The residue to look at first is an alanine. It sits on a helix whose exposed face is otherwise crowded with charged and polar side chains, and that small, flat patch is where several aromatic and polar side chains of a binder can settle. The target is an IS3 family transposase from Bacillota, perhaps only one domain of it, and enzymes of this family move insertion sequences from place to place in DNA.

Target, IS3 family transposase: MLKLLGVSSSGYYSWVKRIPSNQEKRKQQVKAEIIQIYNESHQIYGAPKITSILQSRGHVIAEKTVGNYMREENIKAI

The binder was a nanobody, a single antibody domain that reaches its target mainly through three loops, CDR1, CDR2 and CDR3. Residues are numbered straight along each chain.

Starting nanobody: QVQLVESGGGLVQAGGSLRLSCAASERTFSTLAMGWFRQAPGKEREFVAAIYLYNGYTDYADSVKGRFTISRDNNKNTISLQMNSLKPEDTAVYYCAARERISYRFRPEDFDHWGQGTQVTVSS

Computed backbone of the complex, before any changes:
């Protein structure tokens, strides 16, 4: 797998650092949508409902992940 | 429907700066991101920068990183693109765009609404 990505063993450590930045971009995009759903619910929806809505919009995402993202953004259902 | 109106284009010397603005009409909560694309003569429309409206996350094309800054006025439906250290290669029509759909790519087909564009010309 690493050879298909064009990395050597010394480049592996640098490559690992770069790979998390791409996942970080996707994470931030999902977080923006979580905040949209939360605000549209007037801050009522928690992780279970937000996850259901994300999944209905085509996301493959677990409730635990949504809950973690909500905690990172300091948002909670009222 | 979101209506997008660009302003701030013009002629500038290489090394100079311009600030583009895009005013969005009223839009529902469905708009997730706004951004800028550009199209030089004979080339495809290419991504420049985007900002996600709900958390302020930004992304940039590699060719403009460190030179261009996208921002949003939290009290207005306006995004801006501050363009510094301009090069002749930045000459293009710049388009504002808005997206309502999930996509992890910034391709033109992933954006739902477009402005008419504003010309930026960078002379040597």
């Amino acid at each position: 797998m690493l050879k298909l990505l064009g990395v050597s063993s010394s480049g592996y450590y640098s490559w690992v650092k770069r790979i998390p930045s791409n996942q970080e971009k996707r994470k931030q995009q999902v977080k923006a949508e979580i905040i949209q759903i939360y605000n549209e619910s007037h801050q009522i929806y928690g992780a279970p409902k937000i996850t259901s809505i994300l999944q209905s919009r085509g996301h493959v995402i677990a409730e635990k992940t949504v809950g973690n993202y909500m905690r990172e953004e300091n948002i909670k259902a009222i | 429907q979101v209506q997008l109106v660009e302003s701030g284009g013009g002629l500038v010397q290489a090394g100079g700066s311009l600030r583009l603005s895009c005013a969005a009409s009223e839009r529902t909560f469905s708009t997730l991101a706004m951004g800028w694309f550009r199209q030089a003569p004979g080339k495809e429309r290419e991504f420049v920068a985007a900002i996600y409206l709900y958390n302020g996350y930004t992304d940039y094309a590699d060719s403009v990183k460190g030179r261009f800054t996208i921002s949003r006025d939290n009290n207005k439906n306006t995004i801006s693109l501050q363009m510094n250290s301009l090069k002749p290669e930045d000459t293009a029509v710049y388009y504002c765009a808005a997206r309502e759909r999930i996509s992890y790519r910034f391709r033109p087909e992933d954006f739902d609404h477009w402005g008419q564009g504003t010309q930026v010309t960078v002379s040597s």

Everything that follows, structures and outcomes alike, was computed by a structure prediction model; nobody measured binding.

The alanine is Ala32 of the target. Around it lay Gln28, Gln29, Glu33, Ile35 and Gln36, with Lys25 and Arg26 towards one end of the site, and Arg57 and His59 nearby. In the starting model, the binder's CDR2 did much of the work. Tyr52 and Tyr54 lay against Ala32, Asn55 hydrogen-bonded to the backbone of Gln28, Tyr57 covered Lys25 and Gln28, and Asp59 formed a salt bridge with Lys25. CDR1 supplied Phe29, whose backbone hydrogen-bonded to Gln36, and Leu32, which rested on Glu33 and Gln36. CDR3 added Ile102 against His59 and Tyr104 against Arg26 and Gln29.

The first variant carried two mutations, Y57M in CDR2 and S103T in CDR3. Its predicted affinity was much lower, so the starting design was kept. Tyr57 had covered target residues Lys25 and Gln28, while Ser103 had only grazed Gln29. With both changes present, the model no longer settled on a reliable placement, so the new contacts can't be read. Methionine is greasy but has no aromatic ring to set against a lysine, which may have contributed, though the pair was never separated here.

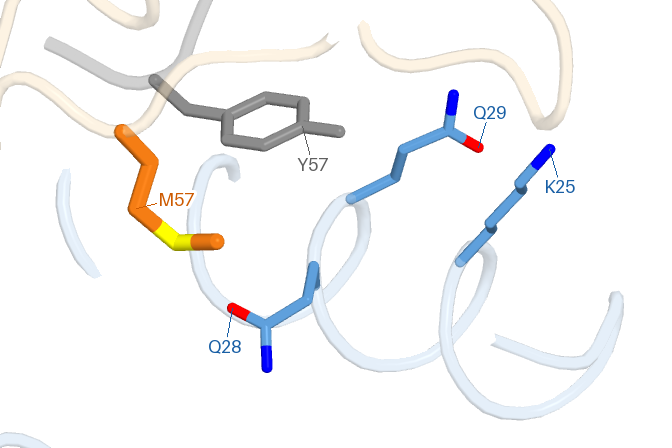
Y57M in CDR2, with the old side chain in gray, the new one in orange, and target residues Lys25, Gln28 and Gln29 in blue. The close-ups each come from a single predicted structure, whose polar contacts are dashed; the text follows the consensus of the predictions, so the two can differ.

Next came a single mutation in CDR1, L32I. Predicted affinity was lower, and the best design so far stayed as it was. Leu32 had rested on Glu33 and Gln36 of the target; for the isoleucine, no dependable placement emerged. The two side chains are equally greasy and equal in size, differing only in where they branch. The contacts offer no explanation for the drop.

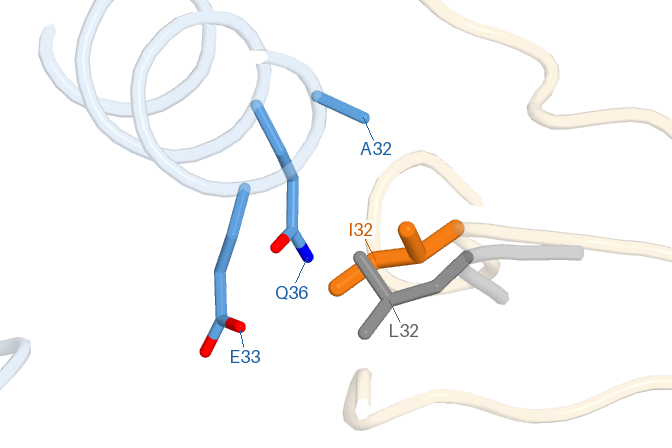
L32I in CDR1, beside target residues Ala32, Glu33 and Gln36.

The third variant had S30N, also in CDR1. Predicted affinity was essentially unchanged, and the mutation was not carried forward. Ser30 had brushed against Gln36 and Glu40 at the edge of the site, and the asparagine still brushed against Gln36. Elsewhere, Ile102 lost its contact with His59. One small polar residue had replaced another at a marginal position, which probably explains why so little changed.

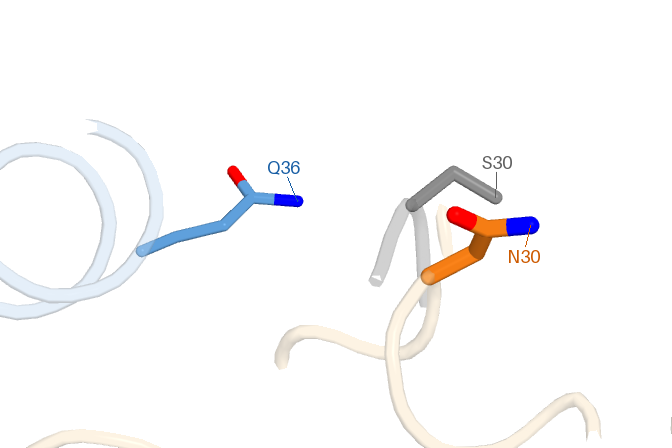
S30N in CDR1, near target residue Gln36.

Then two mutations arrived together, F29H in CDR1 and Y57F in CDR2. Again predicted affinity hardly moved, and the best design so far was retained. His29 kept the backbone hydrogen bond to Gln36 and the contact with Glu40. Phe57 still covered Lys25 and Gln28, just as the tyrosine had. Phenylalanine is tyrosine without its hydroxyl, so the aromatic ring may be the part of residue 57 that matters most.

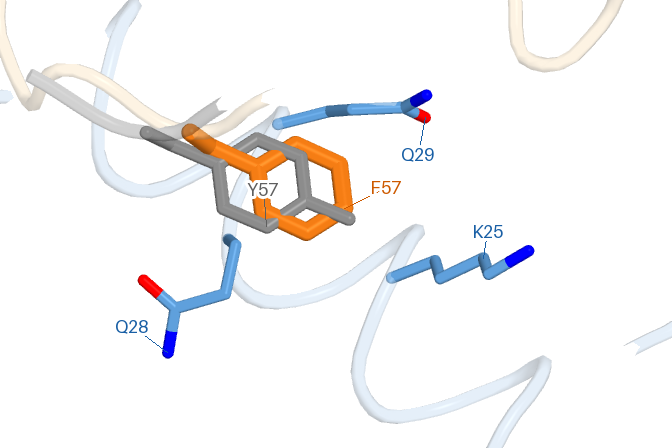
Y57F in CDR2, against target residues Lys25, Gln28 and Gln29.

Position 32 came up again, this time as L32F on its own. The predicted affinity was much lower, and the leucine stayed. It had been lying on Glu33 and Gln36, whereas the model found no trustworthy arrangement with phenylalanine. The likeliest reason is bulk: an aromatic ring is larger than leucine's side chain and may not have fitted between CDR1 and the helix.

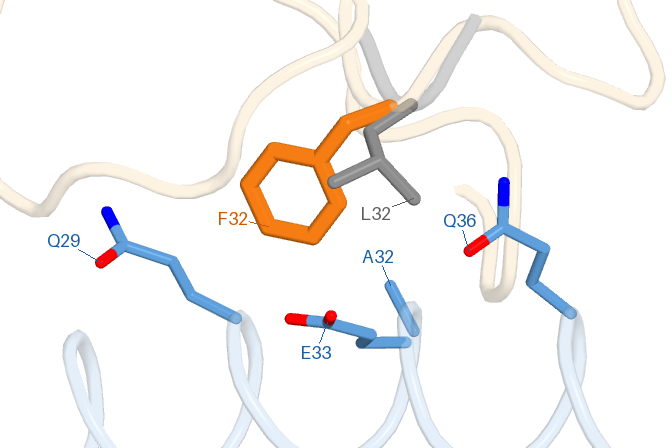
L32F in CDR1, laid onto the earlier design's pose, with target residues Gln29, Ala32, Glu33 and Gln36.

In CDR3, the next variant had S103P. Predicted affinity was lower, and this mutation too was left behind. Ser103 had made only slight contact with Gln29, so there was little direct interaction to lose, yet the placement became unreliable. Proline restricts the backbone, and a stiffer CDR3 may have been less able to hold its shape against the target.

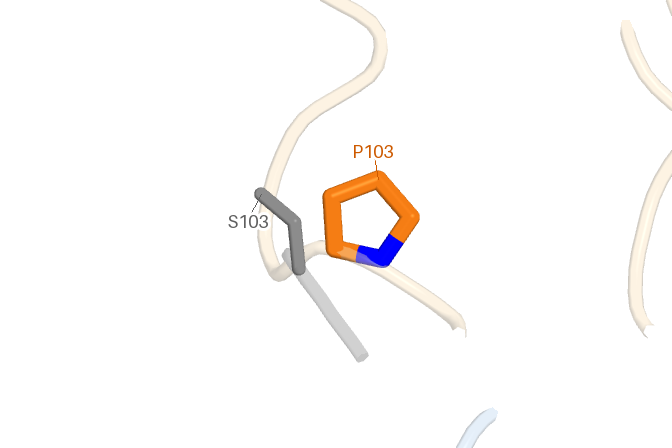
S103P in CDR3, laid onto the earlier design's pose, with no target residue close enough to be drawn.

Three mutations then came at once: L32I in CDR1, with I102V and F106Y in CDR3. Predicted affinity was higher, and this variant became the best design so far. Here Ile32 rested on Glu33 and Gln36, the same pair the leucine had used. Val102 touched Gln29 and Glu33 as well as His59, where isoleucine had reached only His59. At 106, phenylalanine had merely skimmed Gln29, while tyrosine formed a hydrogen bond with it. That added polar contact may have helped, but the gain belongs to the trio, and no single member can claim it.

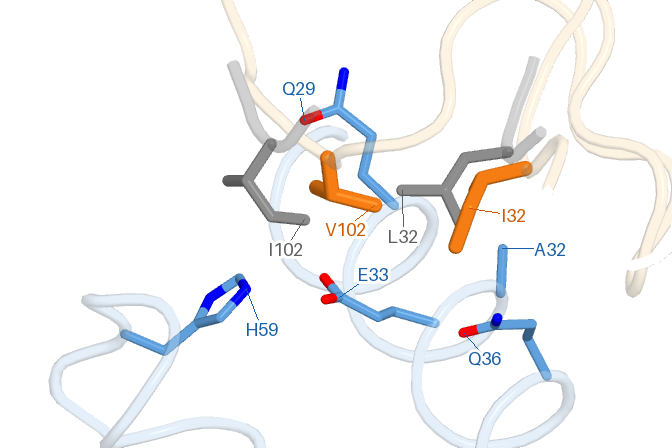
I102V in CDR3 and L32I in CDR1, among target residues Gln29, Ala32, Glu33, Gln36 and His59.

Building on that design, the following variant had D59E in CDR2 and Y106F in CDR3. Its predicted affinity was much lower, and both changes were dropped. Asp59 had held a salt bridge with Lys25, and Tyr106 had its hydrogen bond to Gln29; with both replaced, the placement became uncertain. Glutamate keeps the negative charge but is longer, and phenylalanine cannot make the hydroxyl's hydrogen bond. Either could have hurt, and the variant doesn't say which did.

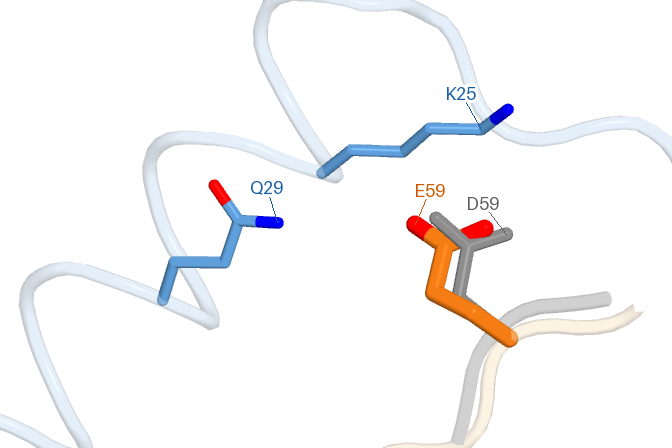
D59E in CDR2, facing target residues Lys25 and Gln29.

Position 103 returned with S103R alone. Predicted affinity was higher, and the arginine was carried forward. Curiously, Arg103 touched Gln29 no more than the serine had. The new contacts appeared in CDR1 instead: the backbone of Ser30 hydrogen-bonded to Gln36, and Ile32 now also reached Ala32. How a change in CDR3 would bring those about is not clear from the contacts.

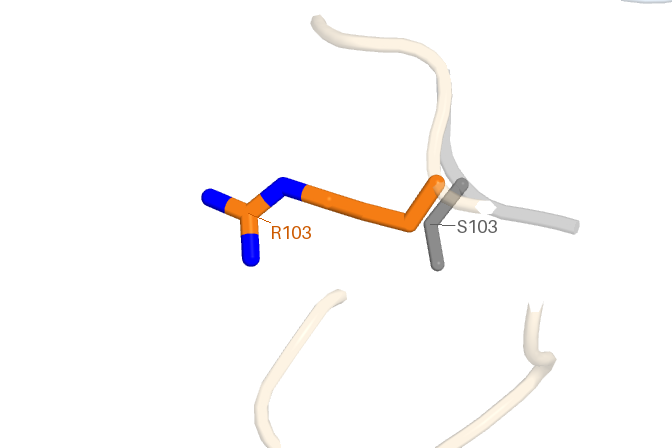
S103R in CDR3, with no target residue close enough to be drawn.

The next variant paired F29A with T31I, both in CDR1. Predicted affinity was higher, making this the best design so far. On paper, contacts were lost. Phe29 had hydrogen-bonded to Gln36 through its backbone, and Ala29 only skirted Gln36 and Glu40. Thr31 had brushed Gln36, and Ile31 had no lasting contact with the target. Ser30 also gave up its new backbone hydrogen bond. The contacts therefore do not explain the improvement, and the two mutations cannot be told apart.

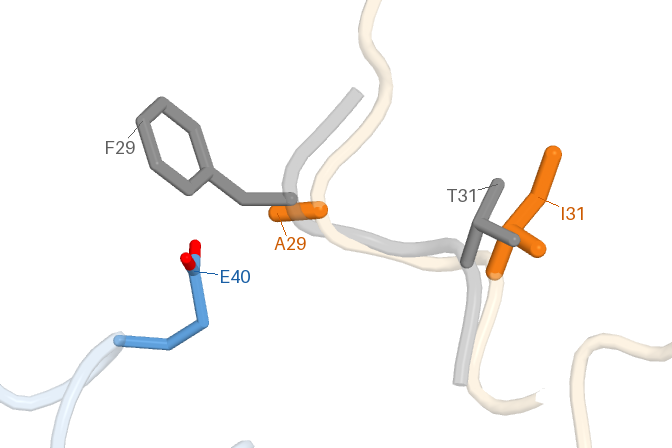
F29A and T31I in CDR1, near target residue Glu40.

A triple followed: Y57S in CDR2, with R101Q and V102H in CDR3. Predicted affinity was much lower, and none of the three was kept. Tyr57 had by now spread across Lys25, Gln28 and Gln29. Arg101 lay against the target's Arg57 despite the like charges, and Val102 touched Gln29, Glu33 and His59, with a backbone hydrogen bond to Glu33. The variant had no dependable placement. Serine is far too small to replace tyrosine's ring, which may be part of the story, but the three losses are tangled together.

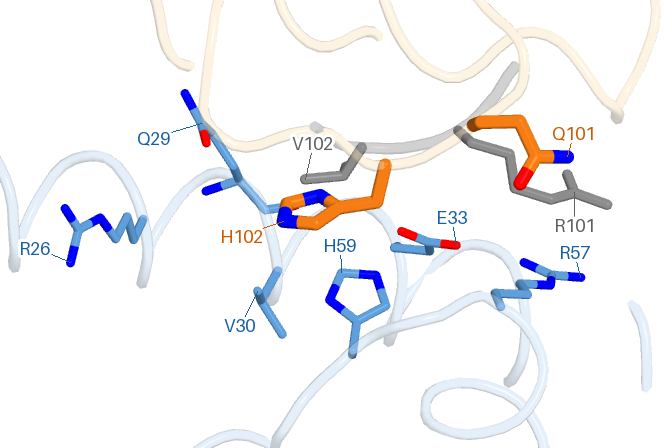
V102H and R101Q in CDR3, laid onto the earlier design's pose, around target residues Arg26, Gln29, Val30, Glu33, Arg57 and His59.

R99A, at the base of CDR3, came by itself. Predicted affinity was higher, and the alanine was adopted. Neither the arginine nor the alanine had any steady contact with the target. What changed was Tyr104, which now also lay against Val30. Any benefit must therefore have been indirect, and the contacts don't reveal its route.

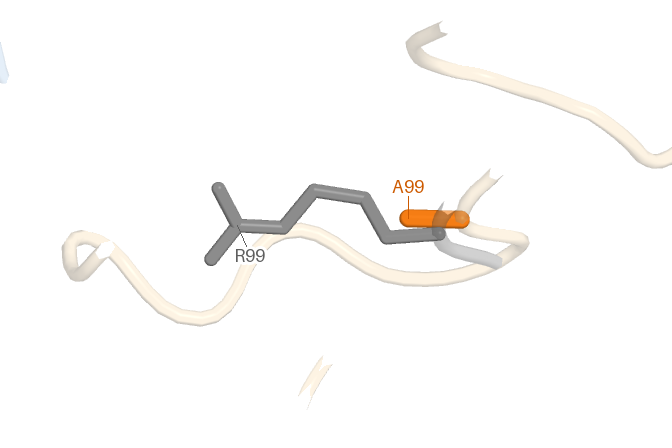
R99A in CDR3, with no target residue close enough to be drawn.

Then came Y52F in CDR2 with D110N in CDR3. Predicted affinity was much lower, and the best design so far stood. Tyr52 had hydrogen-bonded to Gln29 while lying on Gln29 and Ala32. Phe52 lay on Ala32 and Ile35, without the hydrogen bond, and the whole nanobody was placed differently. Residue 110 had no steady contact before or after. Losing the hydroxyl at 52 may have mattered, though with two mutations that remained only a suspicion.

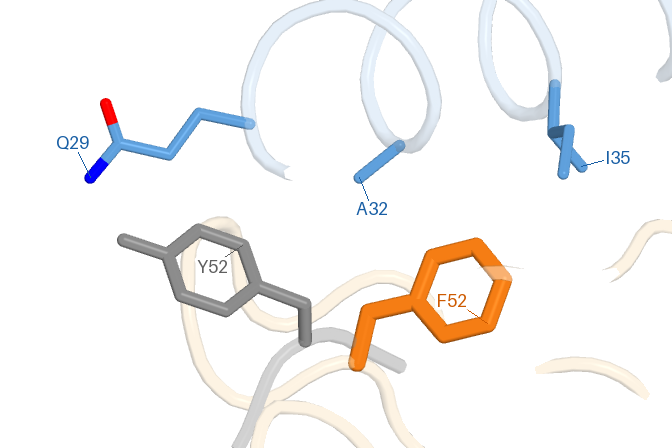
Y52F in CDR2, with target residues Gln29, Ala32 and Ile35.

Two CDR3 tyrosines changed together in the next variant, Y104L and Y106N. The result was a much lower predicted affinity, and both tyrosines stayed. Tyr104 had touched Arg26, Gln29, Val30 and His59, and hydrogen-bonded to His59; Leu104 kept only Arg26. Tyr106 had hydrogen-bonded to Gln29, which Asn106 barely reached. The shorter side chains probably could not span the same ground, though the loss can't be divided between them.

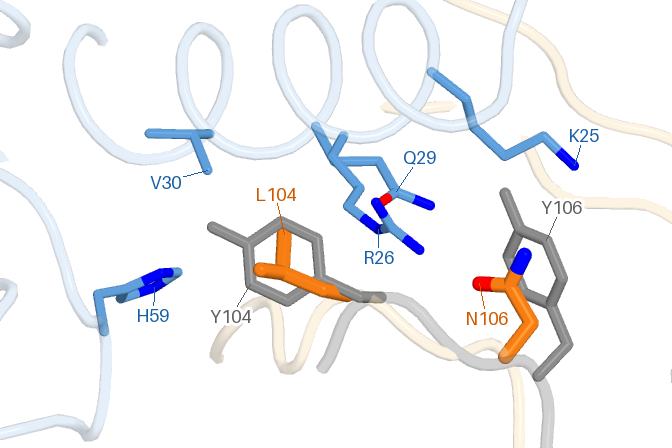
Y104L and Y106N in CDR3, among target residues Lys25, Arg26, Gln29, Val30 and His59.

Another triple had S30N in CDR1, with Y52N and N55H in CDR2. Predicted affinity was much lower, and the best design so far was unchanged. Ser30 had been peripheral, but Tyr52 held Gln29 and Ala32, and Asn55 hydrogen-bonded to the backbone of Gln28 while resting on Ala32. No reliable placement was found for the variant. Asparagine at 52 gives up the aromatic ring, a plausible contributor, but the blame is shared among three changes.

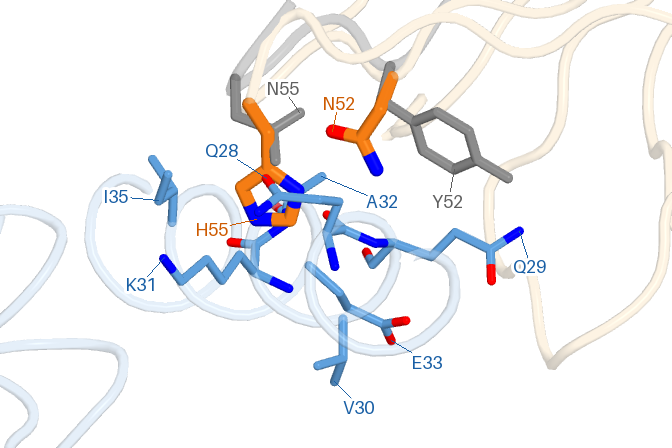
N55H and Y52N in CDR2, laid onto the earlier design's pose, with target residues Gln28, Gln29, Val30, Lys31, Ala32, Glu33 and Ile35.

Y54Q, a lone mutation in CDR2, gave a lower predicted affinity, and the tyrosine was kept. This one is instructive because the contact list looked better. Gln54 still touched Ala32, Ile35 and Gln36, and it added a hydrogen bond to Asn39. A likely reason is that glutamine offers less greasy, aromatic surface to Ala32 and Ile35, and the extra hydrogen bond did not make up for it.

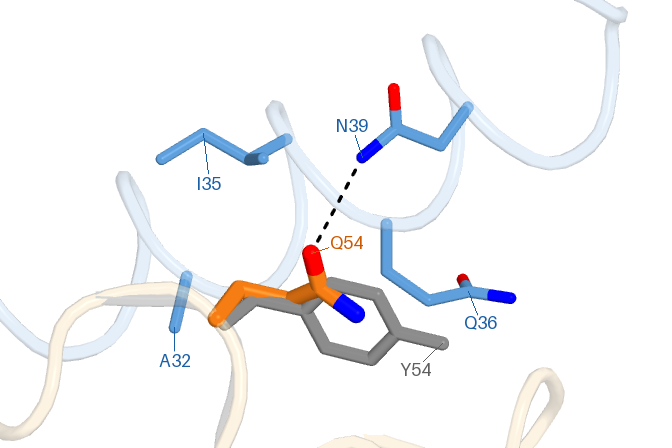
Y54Q in CDR2, over target residues Ala32, Ile35, Gln36 and Asn39.

Y52F now appeared with nothing else changed. Predicted affinity was much lower, and Tyr52 remained. The variant lost any trustworthy placement, where the tyrosine had lain on Gln29 and Ala32 with a hydrogen bond to Gln29. Since the hydroxyl was the only thing removed, its hydrogen bond to Gln29 is the natural suspect.

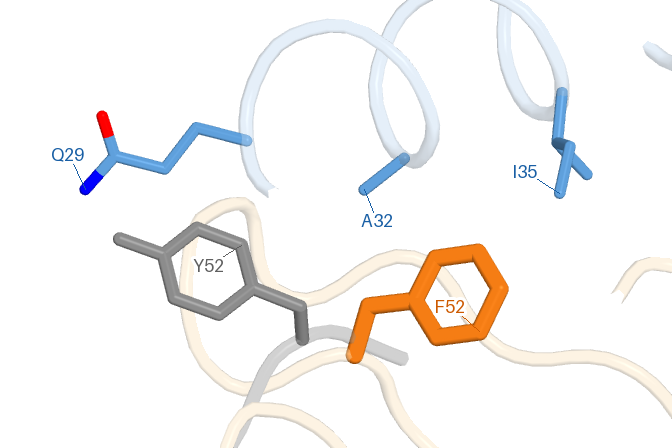
Y52F in CDR2 as a single mutation, with target residues Gln29, Ala32 and Ile35.

The same Y52F then came with E100V in CDR3. Once more predicted affinity was much lower, and neither mutation was kept. This time Phe52 still lay on Gln29 and Ala32, so the packing survived and only the hydrogen bond was gone. Residue 100 touched nothing steadily in either form. In CDR3, Val102 lost its backbone hydrogen bond to Glu33, and Tyr104 came away from His59. The pattern fits a need for the hydroxyl at 52, although E100V may have added to the damage.

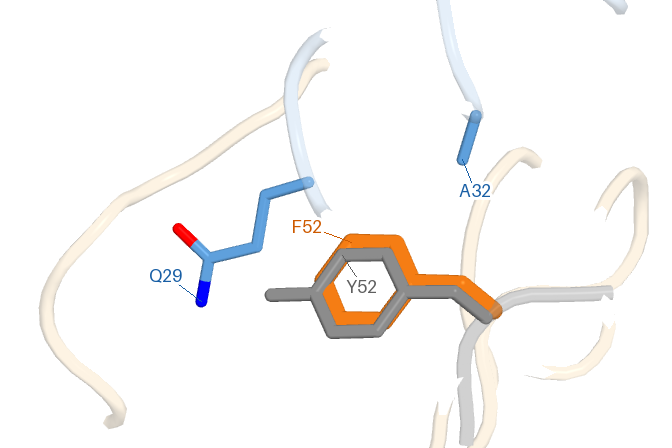
Y52F in CDR2, beside target residues Gln29 and Ala32.

That leaves the R99A variant as the best overall, with a predicted affinity much higher than the starting design's. It differs from the start by F29A, T31I, L32I, R99A, I102V, S103R and F106Y.

Final nanobody: QVQLVESGGGLVQAGGSLRLSCAASERTASIIAMGWFRQAPGKEREFVAAIYLYNGYTDYADSVKGRFTISRDNNKNTISLQMNSLKPEDTAVYYCAAAERVRYRYRPEDFDHWGQGTQVTVSS

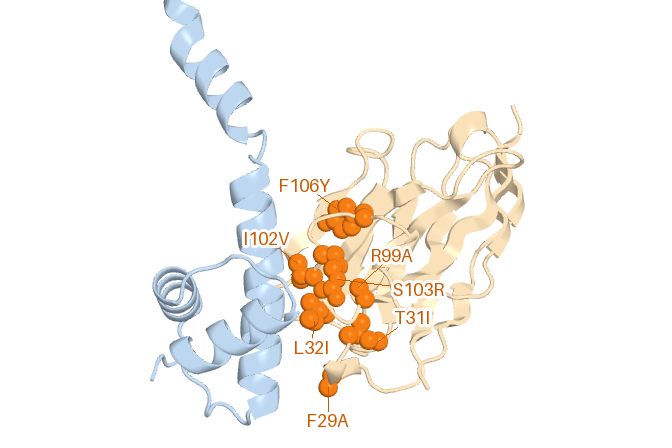
The whole final complex, target in pale blue and binder in pale orange, with the side chains that differ from the start shown as orange spheres.

So what does this target want from a binder? The predictions favor a CDR2 that presents tyrosines to the helix around Ala32. Position 52 gives the clearest lesson: it needs both a ring and a hydroxyl, because phenylalanine alone brought a large predicted loss. Position 54 also favors tyrosine, and an extra hydrogen bond from glutamine was no substitute. Position 57 seems to want an aromatic ring over Lys25 and Gln28; phenylalanine was tolerated alongside F29H, while methionine and serine appeared only in variants that fared much worse.

Asp59 pairs with Lys25, and Asn55 holds the backbone of Gln28. Both are sensible to keep, though their replacements were tested only in company.

In CDR3, Tyr104 and Tyr106 reach Gln29, and Tyr104 also reaches His59. The predictions favor keeping both, without ranking them. Valine at 102 belongs to a successful trio, so its own share is unknown. Position 103 favored arginine over serine and disfavored proline, and position 99 favored alanine over arginine, both for reasons the contacts leave open.

In CDR1, position 32 calls for a mid-sized greasy residue, and phenylalanine should be avoided. Isoleucine did worse alone in the starting design but belonged to the trio that did better, so its value may depend on its surroundings. Position 29 does not seem to need a large side chain: alanine was accepted together with T31I, and in the final model its backbone still hydrogen-bonds to Gln36.

The broader lesson is to protect the tyrosines that combine a ring with a well-placed hydroxyl, and not to judge a mutation by its number of contacts alone.